Nanobody design review for a HicA family toxin

The target is a HicA family toxin from a type II toxin-antitoxin system of Alphaproteobacteria.

Target sequence: MARKRSLLARMKANPRADWTIADLQTLCDETGLTITSPGSGSHYKIHSPHLSGILTVPARRPIKPVYVRMLVALCESHLGERGAQE

Starting nanobody (VHH), numbered sequentially along the chain: QVQLQESGGGLVQAGGSLRVSCAASGRTSSINTVAWFRQAPGKEREFLAAMMWGGVLDYGDSVRGRFTISRDYAKNSVDLQLDGLRPEDTAVYYCAAGPNMGPPEEPSTYDYWGQGTQVTVSS

In silico complex, binder last:
């Protein structure tokens, strides 16, 4: 069997798949991103200790592909740490 | 503090095109998202497009396929190309920006707003 693609690679390839908050949490756990549940609020917050800015994802289903794409971008920069050129 | 300045508005005939530009000054290194909204008299502010961190783009449903957000490196601006303009596109077009990578369609995502540029589409 071909080498299994990582969760990050699968999300990057198809952000329109039926991804869940649990999938986003798994990616954050695997990569070292911090994810904070909303408590009584309506949004999850995701950030990297190495980058500025907070990604805010609505807790409602389904997760729009734009949030998956933003998480992938955040994750790739978080893992890279050395700057990609603008 | 960040200051945003829109430009490129004007009067154009239906079916025509216009490019509006958003230039930022001040402490711009903290900006992660730039978006365009518009507001016509008597209507709610409407999300048009956003350029987010990592080059991720999003568009409002009403303008998808007609408007294109892009970065102009020569002007150091984030532009919105408005194609196939219709009289109902008449509005004040606002640039918004901020450090948050939240829901692009929500105005509360953005810390900074420009004064707006008028786009008027005649029939």
């Amino acid at each position: 069997m071909a080498r299994k693609r990582s969760l990050l690679a699968r999300m990057k390839a198809n952000p329109r798949a039926d991804w869940t908050i649990a999938d986003l949490q798994t990616l954050c756990d695997e990569t070292g991103l911090t994810i904070t549940s909303p408590g009584s609020g309506s949004h999850y917050k995701i950030h990297s200790p190495h980058l500025s800015g907070i990604l805010t994802v609505p807790a409602r289903r389904p997760i729009k592909p734009v949030y998956v794409r933003m998480l992938v971008a955040l994750c790739e920069s978080h893992l890279g740490e050395r700057g990609a050129q603008e | 503090q960040v200051q945003l300045q829109e430009s490129g508005g004007g009067l154009v005939q239906a079916g025509g095109s216009l490019r509006v530009s958003c230039a930022a000054s001040g402490r711009t290194s903290s900006i992660n998202t730039v978006a365009w909204f518009r507001q016509a008299p008597g209507k709610e502010r409407e999300f048009l497009a956003a350029m987010m961190w990592g080059g991720v783009l999003d568009y409002g449903d009403s303008v998808r396929g007609r408007f294109t957000i892009s970065r102009d490196y020569a002007k150091n601006s984030v532009d919105l190309q408005l194609d196939g303009l219709r009289p109902e596109d008449t509005a004040v077009y606002y640039c918004a920006a901020g450090p948050n990578m939240g829901p692009p369609e929500e105005p509360s995502t953005y810390d900074y707003w420009g004064q707006g540029t008028q786009v008027t589409v005649s029939s």

Every structure and binding outcome described here comes from computational prediction, and none has been measured.

Trial 1 makes the edit V56I in CDR2 of the starting design, which serves as the first template, and it is predicted to diminish binding. The binder's V56 rests against R69 and M70 on a target helix. With isoleucine, the complex cannot be modelled reliably, so there are no new contacts to compare. Isoleucine is just one carbon larger than valine, which suggests that this spot has little room to spare. The template keeps valine.

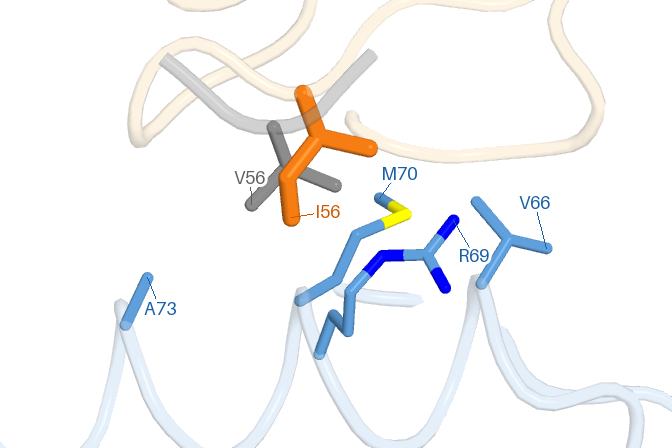
The V56I edit beside target V66, R69, M70 and A73, with the old side chain in gray, the new one in orange and the target's residues in blue. Dashes in these pictures mark polar contacts in a single prediction; the text counts only contacts that most of the models share.

Trial 2, G102E in CDR3, is predicted to diminish binding. The template's glycine lies at the edge of contact with target T56, Y67 and M70, and the glutamate variant has no dependable placement on the target. A long, charged side chain may be hard to accommodate beside these largely nonpolar neighbours, although the trial cannot separate size from charge. The edit is dropped.

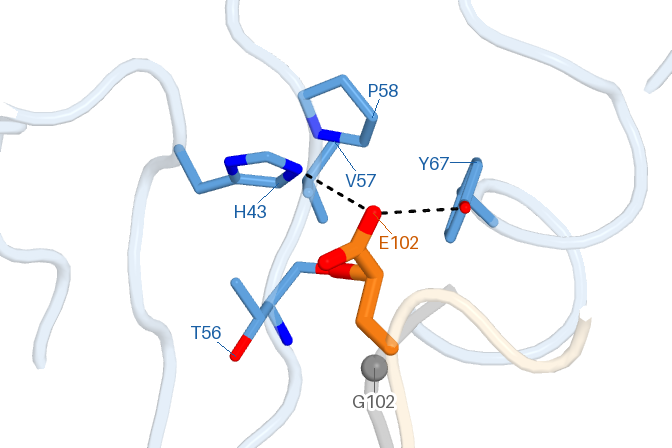
G102E is shown with target H43, T56, V57, P58 and Y67.

In trial 3, G102T is predicted to leave binding about the same. Where glycine only grazes the target, threonine sits against target L55 and Y67 and forms a hydrogen bond to the backbone of target T56. Its neighbours pay for this: binder M101 loses its backbone hydrogen bonds with target I54 and T56, and binder P103 loses contact with target H43. The gains and losses appear to cancel, and glycine stays.

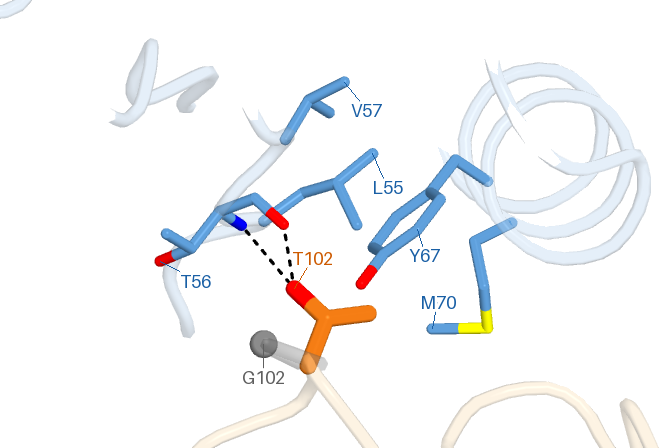
G102T is shown with target L55, T56, V57, Y67 and M70.

Trial 4 introduces G102M, and the prediction is diminished binding. Glycine's faint contacts with target T56, Y67 and M70 give way to a complex too uncertain to interpret. Methionine is uncharged, so charge alone cannot account for the results at this position. Length is a more plausible common cause, since the shorter threonine is tolerated. The template is unchanged.

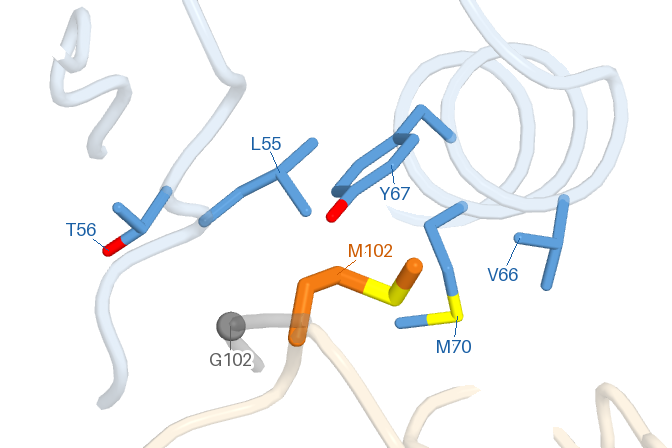
G102M is shown with target L55, T56, V66, Y67 and M70.

With M52L in CDR2, trial 5 is predicted to have little effect on binding. The binder's methionine reaches both V66 and M70 on the target helix, whereas leucine reaches only M70. Elsewhere, binder W53 loses contact with target S77, and binder P103 with target T56 and P58. That these losses make no clear difference suggests that nonpolar contact with target M70 is the main job of this position. The edit is not carried forward.

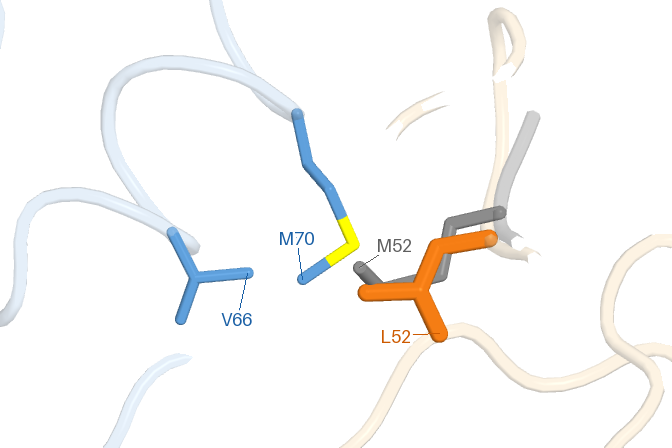
M52L is shown with target V66 and M70.

Trial 6 makes P99L in CDR3 and is predicted to boost binding. Neither side chain does much at the interface: proline skims target G53 and I54, and leucine skims only G53. The gain appears next door, where binder N100 now lies against target I54 and forms a hydrogen bond to its backbone. Meanwhile, binder M101 loses its packing against target G53 and I54, and binder P103 loses contact with target P58. Proline's ring restricts the backbone, so replacing it may let the loop settle better along the target. P99L enters the template.

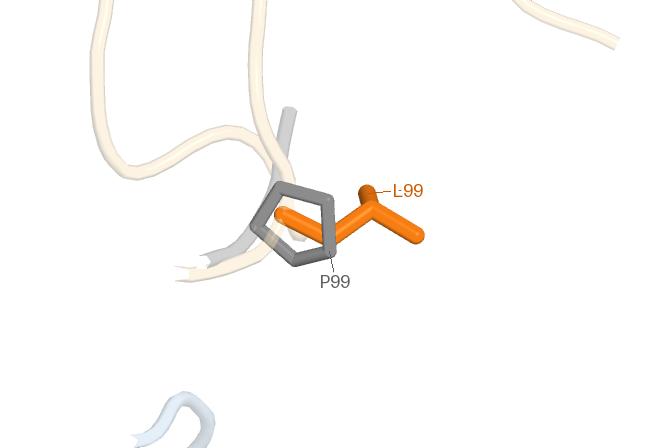
P99L is shown with no target residue near enough to be drawn.

In trial 7, W53L in CDR2 is predicted to boost binding greatly. In the template, the tryptophan contacts target L51, A73 and S77 and forms a hydrogen bond to S77. Leucine gives up L51 and S77 and nestles against target A73 and L74, while binder M101 regains its packing with target G53 and I54. A compact aliphatic side chain seems to suit this nonpolar stretch of helix better than a broad indole ring, and it may allow CDR2 and CDR3 to seat at the same time. The template now carries W53L/P99L.

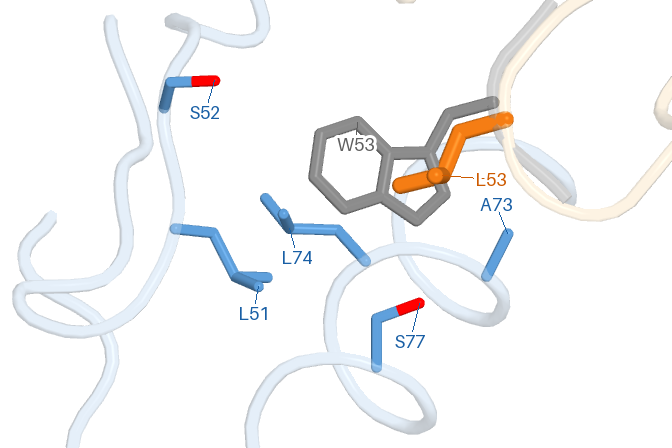
W53L is shown with target L51, S52, A73, L74 and S77.

Trial 8, G54Y in CDR2, is predicted to diminish binding sharply. The binder's glycine makes only glancing contact with target A73, and the tyrosine variant yields no trustworthy arrangement of the two proteins. The ring may crowd the helix, or the loop may need a backbone shape that glycine adopts easily, but there are no contacts to decide between these readings. Glycine is retained.

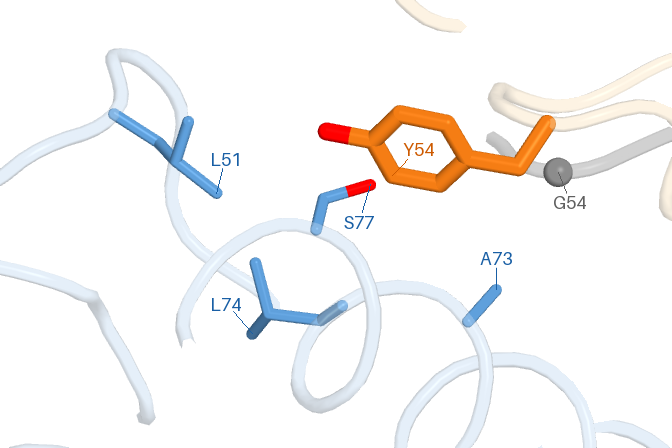
G54Y is shown with target L51, A73, L74 and S77.

Trial 9 introduces M52I, which is predicted to boost binding. Both the template's methionine and the new isoleucine lie against target M70. The visible difference is in CDR3, where binder P104 now meets M70 as well. Isoleucine branches close to the backbone and is less flexible than methionine, which may help the two loops close around that target side chain. Leucine was tried here on an earlier template, so the two isomers are not directly compared. The template becomes M52I/W53L/P99L.

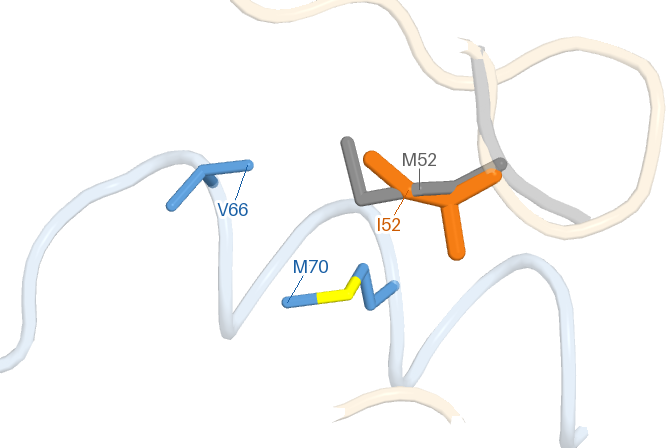
M52I is shown with target V66 and M70.

For G102L, in trial 10, the prediction is diminished binding. Glycine lightly brushes target T56 and M70. Leucine makes fuller contact with T56, but binder P104 loses its contact with M70. As with threonine, a side chain here gains something locally while a neighbour in CDR3 gives something up. The variants at this position together suggest that the loop cannot absorb a side chain much larger than threonine. The template keeps glycine.

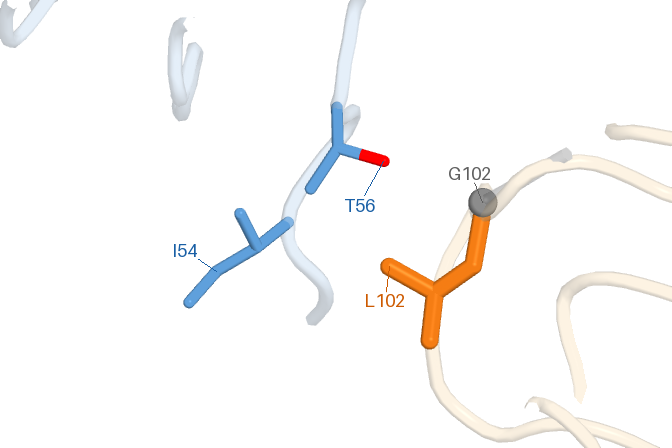
G102L is shown with target I54 and T56.

Trial 11 makes L57M in CDR2, and predicted binding is essentially unchanged. Leucine and methionine both form a hydrogen bond from their backbone to target R69. Because that bond uses main-chain atoms, it is reasonable that exchanging nonpolar side chains of similar size matters little. Leucine stays in the template.

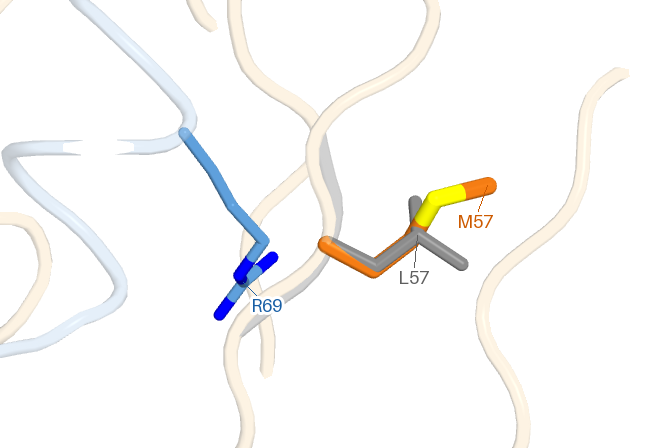
L57M is shown with target R69.

In trial 12, L99S is predicted to diminish binding. Leucine only just reaches target G53, while serine comes near target S52, G53 and I54 without engaging any of them firmly. Binder N100 also loses its packing against target I54. Serine lacks proline's ring too, so backbone freedom is unlikely to be the whole explanation for leucine's advantage. Its nonpolar bulk may help hold the loop so that N100 meets the target, and leucine is kept.

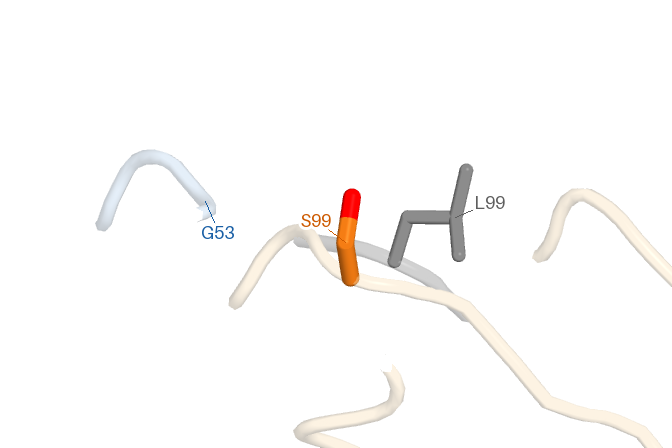
L99S is shown with target G53.

Trial 13, I52R, is predicted to diminish binding severely. Isoleucine supplies nonpolar contact with target M70, and with arginine the nanobody cannot be placed on the target with any certainty. A long, positively charged side chain is probably a poor match for that hydrophobic surface, especially with target R69 nearby. This fits the acceptance of methionine, leucine and isoleucine at the same position. The template keeps isoleucine.

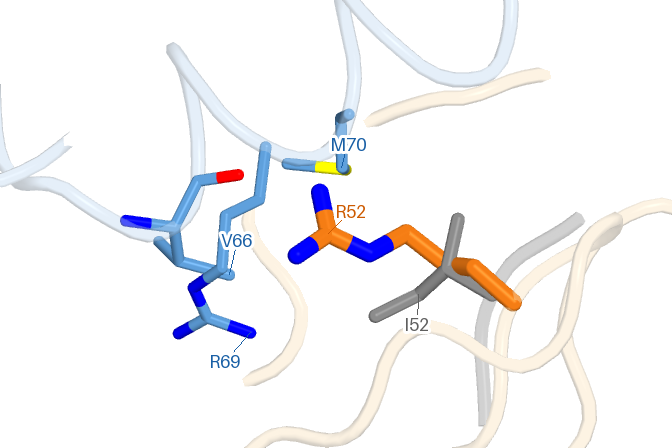
I52R is shown laid onto the template's pose, with target V66, R69 and M70.

Trial 14 moves to CDR1 with S30G, which is predicted to leave binding much as it is. Serine and glycine alike make only marginal contact with target S52. The position lies at the rim of the interface, and the serine hydroxyl appears to contribute little there. The edit is not adopted.

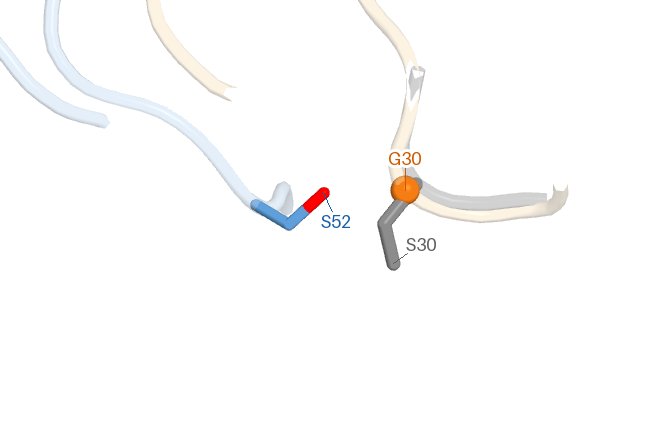
S30G is shown with target S52.

The edit in trial 15 is P104R in CDR3, and it is predicted to diminish binding. Proline sits against target M70, whereas arginine contacts target V66 instead. The edit trades a compact ring that stiffens the loop for a flexible, charged chain beside a nonpolar patch. Either the lost M70 contact or the change in the loop's character could be responsible. Proline remains.

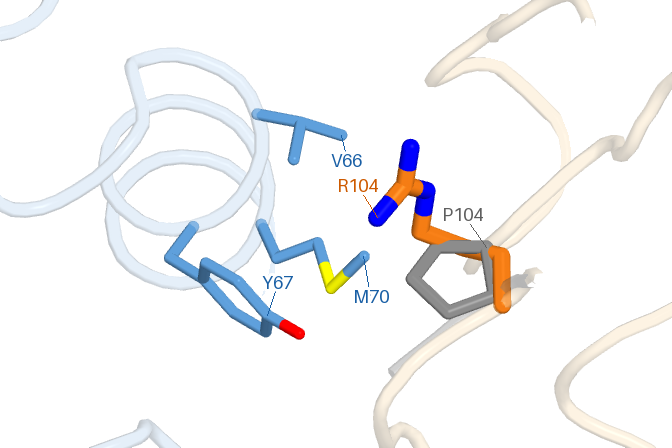
P104R is shown with target V66, Y67 and M70.

Trial 16 makes V56Y in CDR2 and is predicted to diminish binding by a wide margin. Valine contacts target R69 and M70. Tyrosine lies against target R69 and A73 and forms a hydrogen bond to R69, and binder P103 gains contact with target Y67. However, the edited residue no longer meets M70, and the backbone of binder L57 loses its hydrogen bond to R69. The new interactions apparently do not make up for those displaced. Taken with V56I, this suggests a position suited to a small side chain, and valine stays.

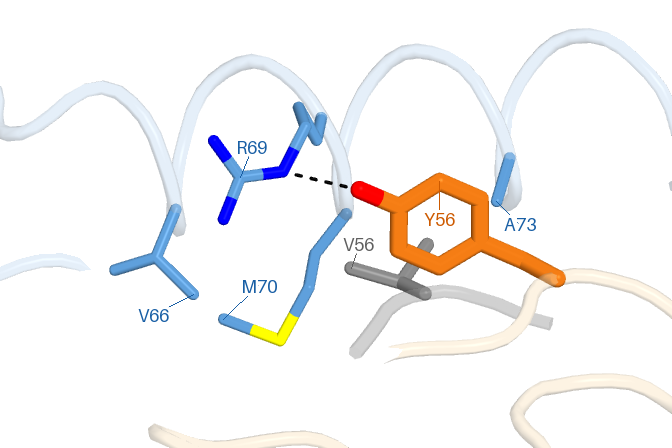
V56Y is shown with target V66, R69, M70 and A73.

The best design overall is the template carrying M52I/W53L/P99L. Together these edits are predicted to boost binding greatly over the starting nanobody, and the interface is modelled with confidence.

Final sequence: QVQLQESGGGLVQAGGSLRVSCAASGRTSSINTVAWFRQAPGKEREFLAAMILGGVLDYGDSVRGRFTISRDYAKNSVDLQLDGLRPEDTAVYYCAAGLNMGPPEEPSTYDYWGQGTQVTVSS

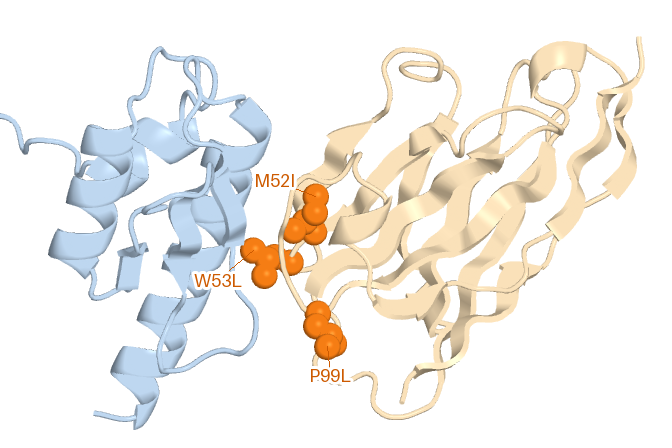
The whole final complex, with the target in pale blue, the binder in pale orange and the side chains changed by M52I/W53L/P99L as orange spheres.

Against this target, the predictions favor compact nonpolar side chains along the helix that presents V66, R69, M70, A73 and L74. Target M70 is the focus, met by binder I52, V56 and P104. Of the residues tried, isoleucine, valine and proline respectively fare best at those positions. Leucine at binder position 53 covers target A73 and L74 and gives the largest predicted boost of any single edit. Binder D58 rests against target V66, and the backbone of binder L57 bonds to target R69, a role that methionine fills equally well.

The predictions also favor keeping CDR3 aligned with the target's loop and strand from G53 to T56. Binder N100 and M101 carry this part of the interface through packing and hydrogen bonds to the target backbone, and binder N32 in CDR1 bonds to the backbone of target S52. These binder residues were not edited, so their side-chain preferences are untested. Their neighbours seem to matter indirectly: leucine is preferred to proline or serine at binder position 99, and nothing tried improves on glycine at 102.

The changes to avoid in the binder, according to the predictions, are arginine at 52 or 104, a return to tryptophan at 53, tyrosine at 54, side chains larger than valine at 56, and long side chains at 102. A new contact is a poor guide on its own, and is best weighed against what it displaces around target M70 and among the backbone hydrogen bonds.